Substitutions in a nanobody against a Sphingomonas endonuclease domain-containing protein

Target sequence: MRRAMTEPENRLWLALRGRRLNGVKFARQVVVGPYIVDFCARTPRLAIEVDGDTHTDQSRDDRRTSALARMGYRVIRFANSDIMTNIDGVLHDIGVALAATPHPTLSPPGRGLSDDRP

Starting nanobody sequence: QVQLQESGGGLVQAGGSLRLSCAGSGRTLSDISMAWFRQAPGKEREFVSSIRLSGGSTVYRDSVKGRFTIARDNAANAVYLQMNSLKPEDTAVYYCAAFDSDDLKFYWGQGTQVTVSS

Modelled complex:
Amino acid sequence: MRRAMTEPENRLWLALRGRRLNGVKFARQVVVGPYIVDFCARTPRLAIEVDGDTHTDQSRDDRRTSALARMGYRVIRFANSDIMTNIDGVLHDIGVALAATPHPTLSPPGRGLSDDRP
Amino acid sequence: QVQLQESGGGLVQAGGSLRLSCAGSGRTLSDISMAWFRQAPGKEREFVSSIRLSGGSTVYRDSVKGRFTIARDNAANAVYLQMNSLKPEDTAVYYCAAFDSDDLKFYWGQGTQVTVSS
């Protein structure tokens, strides 16, 4: 059974839906291999993850990112607080990720970019 | 519809400095987030730096941290990229981009050439 969106997720979805961000089609709760991705674009392949308290394990995040990268998806993550207090900045970062070629993974300050595969 | 014009590019020796300018028309740039990208011949376009509207926070590509500074000049309706300690690897066409949160699109300048000779 699919869970209801949190308020941060809903705020971000309202900005992404309907090709509103640079004409790119996003979908939510997308199955990619064994994973369900919060928001996903297919062209370019970009996975967006909204961090909740239950998903703070850095090792698990790294494995998930690597697996999604092998399937051609870059992963970018945002904290709930970043979405709730600075949605324009979040949308800017998503737009930057969509514009970059090849598709580096963007992360919060202090994280390195690690994926150089398409 | 925002229109962007880059300037300040040129030929400089390694270790030198240049200041790129991105002047906007059709829209007040203080209301939108701005970014710099670059593209070297035969390579893909890459992110260099961005400055968010809210809070003025900045992000830099790791290879330029400590050497490049992005800043706004709202009176001039412009964004600048101060580039110090330039290296031959910095040789590229530099593009200014604006993210307009009203229509959720990026707008691009035509680019300015930066050439760093050894």

The site centers on a target helix running from about D88 to A99, along with the nearby R20–N22 loop. The nanobody meets it with CDR1, CDR2, CDR3 and several framework residues. Numbering is sequential along each chain, with no antibody scheme applied.

Every structure and binding effect here comes from computation, and none has been measured. Each design alters the incumbent, the best nanobody so far, and is compared with it.

1. Problem: Nanobody A35, in CDR1, only grazes target H92. Does A35P hurt predicted binding? Solution: No, it helps, and this design becomes the incumbent. The proline rests against target V96, and its larger nonpolar ring probably fills space that alanine leaves empty. Nanobody S50 also gains a hydrogen bond to target H92.

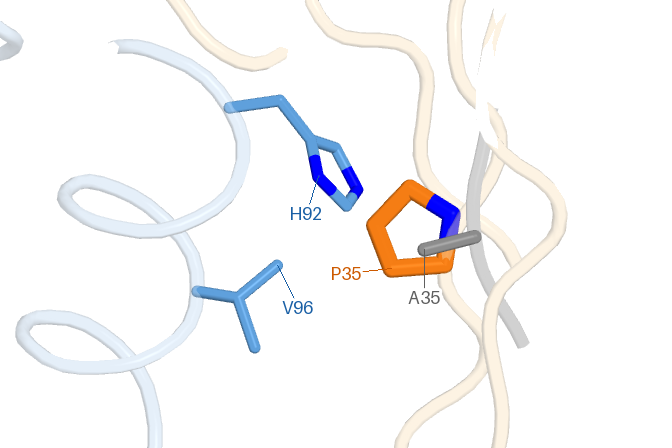
A35P near target H92 and V96, with the old side chain gray, the new one orange and target residues blue. Here and below, any dashes link polar atoms that lie close in one sampled model; the text counts only contacts that most of the models share.

2. Problem: Nanobody L104, in CDR3, nestles against target A15, R20 and L21, with a backbone-to-backbone hydrogen bond to target N22. Would L104F tighten or loosen the modelled grip? Solution: Loosen it greatly, so the incumbent stays. No reliable binding arrangement emerges. Both side chains are hydrophobic, so the rigid, bulkier ring may simply not fit.

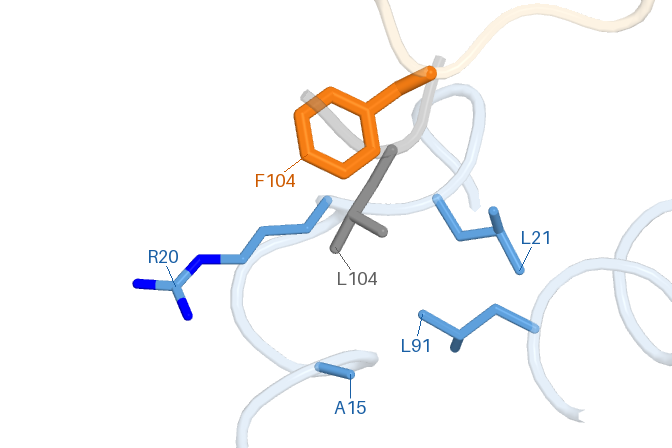
L104F with target A15, R20, L21 and L91.

3. Problem: Nanobody R52, in CDR2, forms a salt bridge with target D93. How would R52Y change the predicted interaction? Solution: It would strengthen it greatly, and Y52 is carried forward. Tyrosine lies along target G89, H92 and D93 and hydrogen-bonds to D93. Covering the helix while keeping a polar link is apparently worth more than the charge pair.

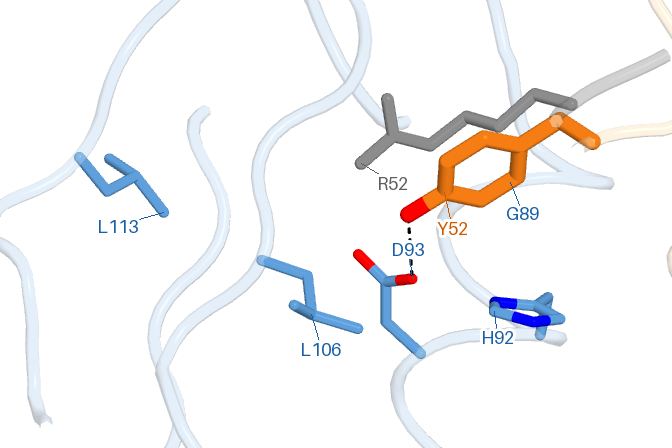
R52Y with target G89, H92 and D93.

4. Problem: Nanobody P35 touches target V96, and S57 in CDR2 has no steady partner. In CDR3, F106 covers target G95 and V96 while its backbone hydrogen-bonds to target N22. Do P35A, S57K and F106M together hurt predicted binding? Solution: Yes, badly, and the incumbent stays. The nanobody adopts a different pose, with A35 hardly reaching target V96, M106 against target A99, and K57 unengaged. Loosening both contacts with V96 at once may be responsible.

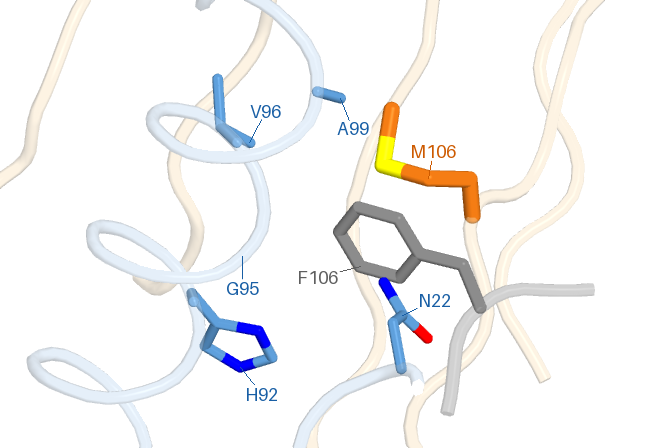
F106M with target N22, G95, V96 and A99.

5. Problem: Nanobody P35 again sits against target V96, and S57 lacks a partner. Would P35A and S57K alone tighten or loosen the modelled grip? Solution: Loosen it, though less than in design 4, and the incumbent holds. The pose shifts, A35 only brushes target H92 and V96, and K57 finds no lasting contact. Given design 1, losing proline is the likelier cause. Adding F106M evidently deepens the loss in this background.

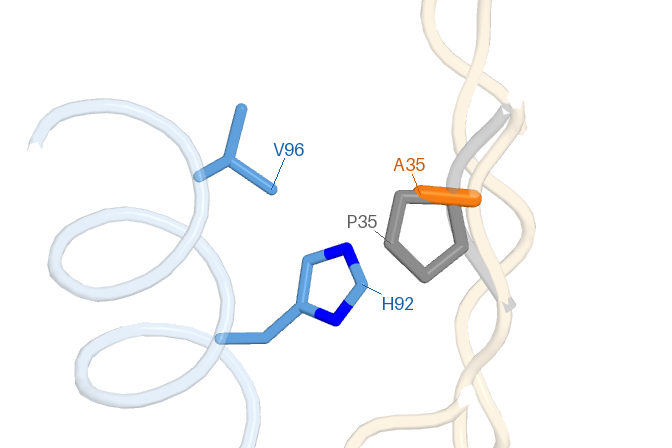
P35A near target H92 and V96, with the old nanobody overlaid on the new pose.

6. Problem: Nanobody S33, in CDR1, touches target H92. Nanobody L104 and F106 lie against the target's R20–L21 and G95–V96 patches, respectively, and both bond to target N22 through their backbones. How would S33V, L104P and F106Q change the predicted interaction? Solution: They would weaken it greatly, leaving no dependable pose, so the incumbent remains. Proline lacks a backbone NH, and glutamine brings a polar group to a nonpolar patch. Either could matter, as could S33V.

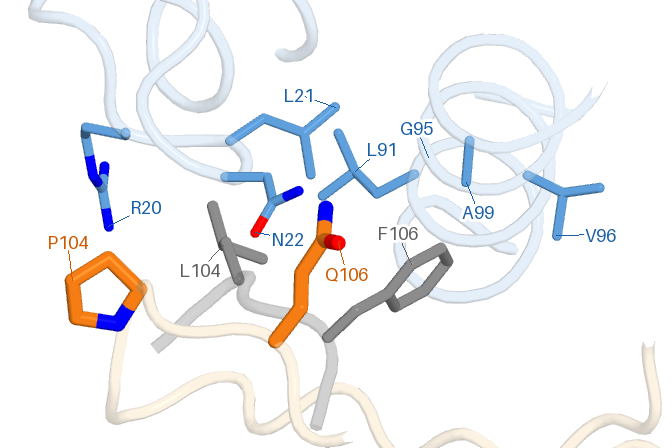
F106Q and L104P near target R20, L21, N22, G95 and V96, with the variant overlaid on the earlier pose.

7. Problem: Nanobody S57 has no steady contact, K105 in CDR3 skims target N22, and F106 covers target G95 and V96. Do S57K, K105R and F106M hurt predicted binding? Solution: No, they help, and all three enter the incumbent. M106 keeps the backbone bond to target N22 and the contact with G95, K57 and R105 touch little, and framework R61 reaches target T105. These contacts do not clearly explain the gain. Unlike design 4, this one retains P35, so methionine's value may depend on its surroundings.

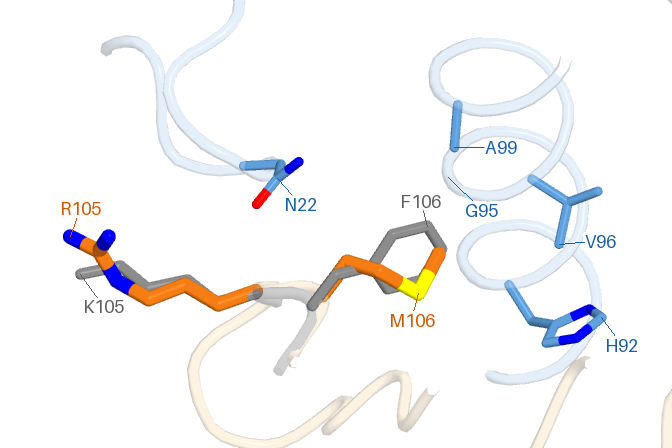
F106M and K105R with target N22, G95 and V96.

8. Problem: Nanobody Y52 lies along target G89, H92 and D93, K57 is unengaged, and M106 meets target N22 and G95. Would Y52R, K57R and M106F tighten or loosen the modelled grip? Solution: Loosen it greatly, and the incumbent stands. In a shifted pose, R52 regains its salt bridge to target D93 but reaches toward target I76 and R77, while framework E44 and R45 lose contact with target T101. Design 3 makes the loss of tyrosine the leading suspect.

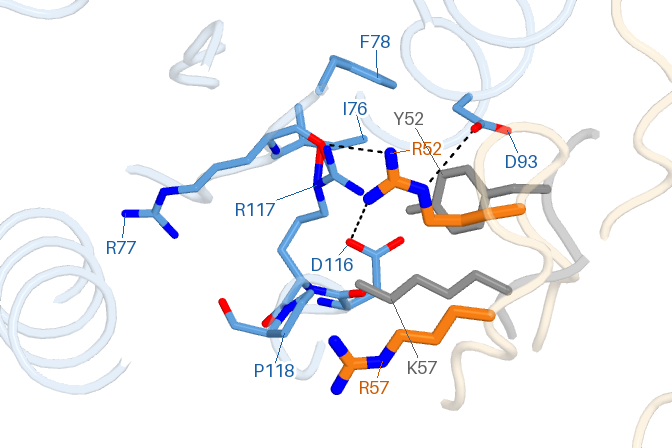
Y52R and K57R near target I76, R77, D93 and R117, with the old nanobody overlaid on the new pose.

9. Problem: Nanobody S50, in CDR2, hydrogen-bonds to target H92, Y52 spans target G89 to D93, and S101 in CDR3 touches target D88. How would S50T, Y52T and S101D change the predicted interaction? Solution: They would weaken it sharply, so none is kept. No credible pose is found. Threonine cannot match tyrosine's reach, and aspartate may repel target D88, but the effects cannot be separated.

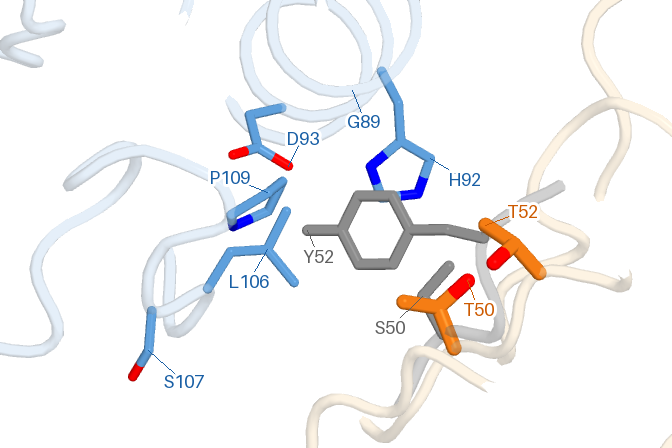
Y52T and S50T near target G89, H92 and D93, with the variant overlaid on the earlier pose.

10. Problem: Nanobody S33 sits against target H92. Does S33Q hurt predicted binding? Solution: Yes, severely, and the incumbent stays. Glutamine adds a contact with target V96 and a hydrogen bond to target D93, but the pose shifts and framework contacts with target T101 and L106 disappear. The longer side chain probably displaces the nanobody, costing more than it gains locally.

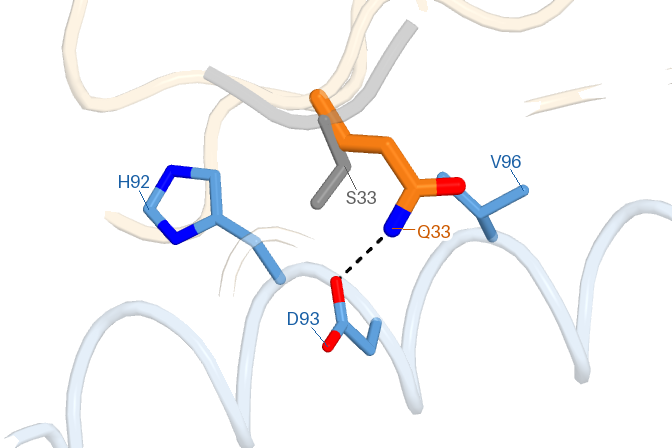
S33Q near target H92, D93 and V96, with the old nanobody overlaid on the new pose.

11. Problem: Nanobody Y52 hydrogen-bonds to target D93, and its CDR2 neighbor L53 touches target D88. Would Y52F and L53F tighten or loosen the modelled grip? Solution: Loosen it greatly, with no trustworthy pose, so the incumbent holds. Phenylalanine at 52 lacks the hydroxyl suited to target D93, while at 53 it puts a bulky nonpolar ring beside an acid. Either change may be responsible.

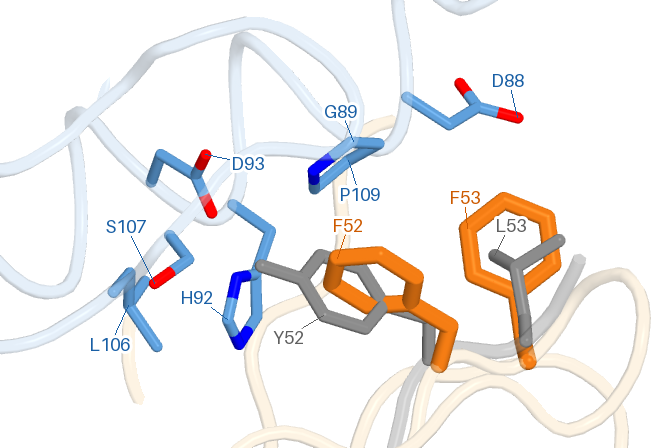
Y52F and L53F near target D88, G89, H92 and D93, with the variant overlaid on the earlier pose.

12. Problem: Nanobody L53 rests against target D88, and R105 scarcely reaches target N22. How would L53Q and R105Q change the predicted interaction? Solution: They would strengthen it, and both join the incumbent. Q53 hydrogen-bonds to target D88, and Q105 to the backbone of target R20. Each amide finds a polar partner, which plausibly explains the gain, though neither is tested alone.

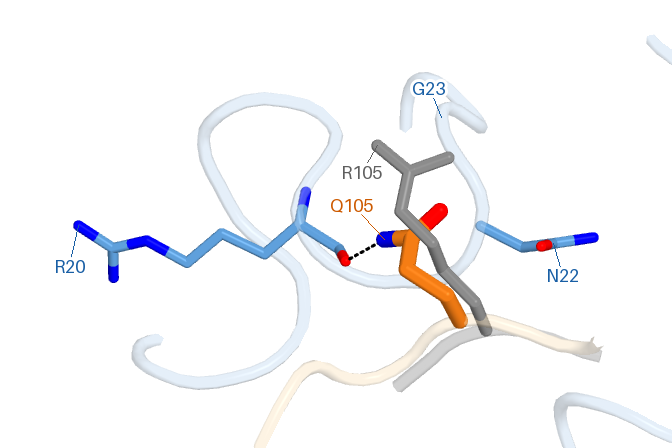
R105Q with target R20, N22 and G23.

13. Problem: Nanobody F99, in CDR3, lies against target L21, L91 and H92. Does F99H hurt predicted binding? Solution: Yes, greatly, and the incumbent remains. Histidine keeps only the contact with target H92. The pose shifts, and nanobody S101 loses a hydrogen bond to target D88. A smaller, polar ring seems poorly suited to the target's leucines.

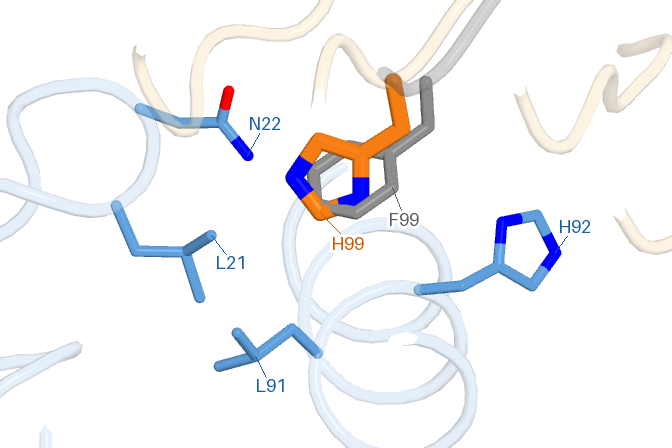
F99H with target L21, L91 and H92.

14. Problem: Nanobody S101 hydrogen-bonds to target D88, and Q105 to the backbone of target R20. Would S101E and Q105W tighten or loosen the modelled grip? Solution: Loosen it greatly, so neither is kept. The nanobody settles in a different pose, where E101 forms a salt bridge with target R63 and W105 has no lasting partner. Repulsion from target D88 would fit design 9 too, although tryptophan's bulk may contribute.

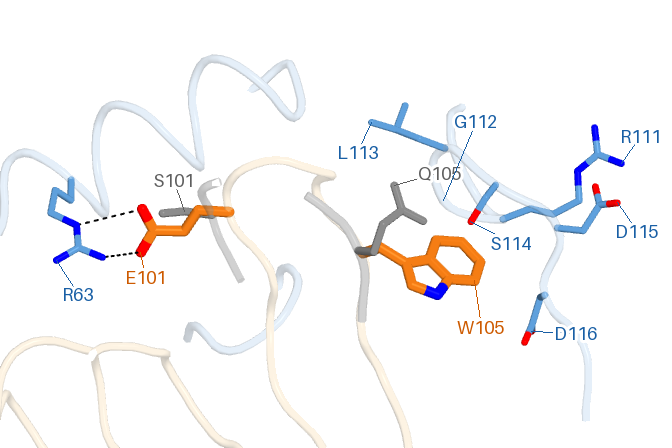
S101E and Q105W near target R63 and R111 through D116, with the old nanobody overlaid on the new pose.

15. Problem: In the incumbent, nanobody K57 touches target R117. How would K57F change the predicted interaction? Solution: It likely wouldn't change it, and K57 stays. Phenylalanine merely brushes target S114. Such different side chains faring alike suggests that this position contributes little.

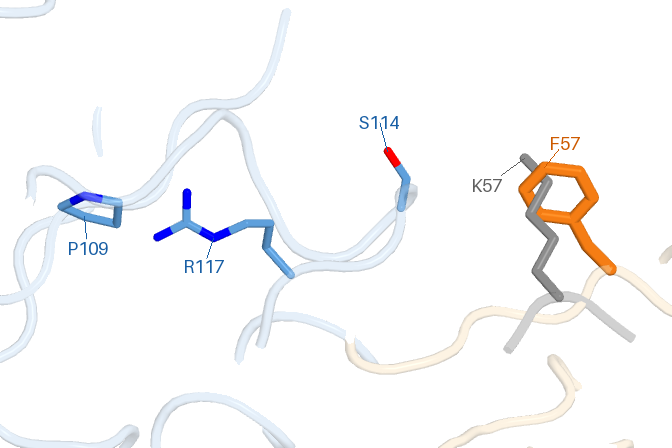
K57F with target P109, S114 and R117.

16. Problem: Nanobody M106 touches target G95, and its backbone hydrogen-bonds to target N22. Does M106E hurt predicted binding? Solution: Yes, greatly, and the incumbent stands. No convincing pose emerges. Burying a charge against this nonpolar stretch of helix is probably costly, whereas methionine and phenylalanine can both sit there.

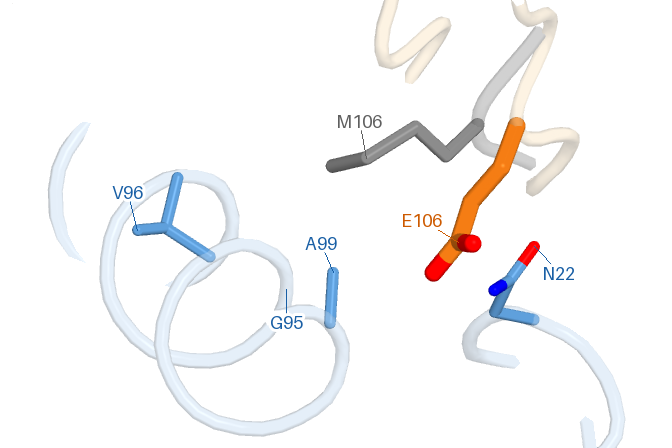
M106E near target N22, G95, V96 and A99, with the variant overlaid on the earlier pose.

The best overall is design 12, which differs from the start by A35P, R52Y, L53Q, S57K, K105Q and F106M. It is predicted to bind far better than the starting nanobody, with a confidently modelled interface.

Final nanobody sequence: QVQLQESGGGLVQAGGSLRLSCAGSGRTLSDISMPWFRQAPGKEREFVSSIYQSGGKTVYRDSVKGRFTIARDNAANAVYLQMNSLKPEDTAVYYCAAFDSDDLQMYWGQGTQVTVSS

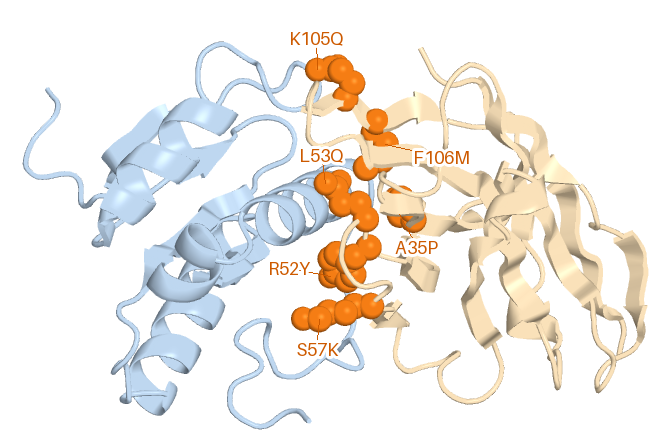
The whole final complex, with the target pale blue, the nanobody pale orange and side chains that differ from the start as orange spheres.

Against this target, the predictions favor close, mostly nonpolar coverage of the helix and neighboring loop. Nanobody P35 and framework F37 and F47 meet target V96, while nanobody F99 and L104 cover target L21 and L91. Position 106 suits an uncharged, hydrophobic side chain, with the choice of methionine or phenylalanine apparently depending on context.

Around this core, the predictions favor neutral hydrogen-bonding side chains. Nanobody Y52, which covers the helix and bonds to target D93, has the strongest evidence. Nanobody S50 pairs with target H92, Q53 and S101 with target D88, and Q105 with the backbone of target R20. Position 57 appears tolerant.

The predictions argue against extra bulk at nanobody positions 33 and 104, histidine at 99, a negative charge at 106 and, less certainly, an acid at 101. They favor preserving the CDR3 backbone bonds to target N22 and the framework contacts with target T101, since a new local contact may not repay a disturbed pose.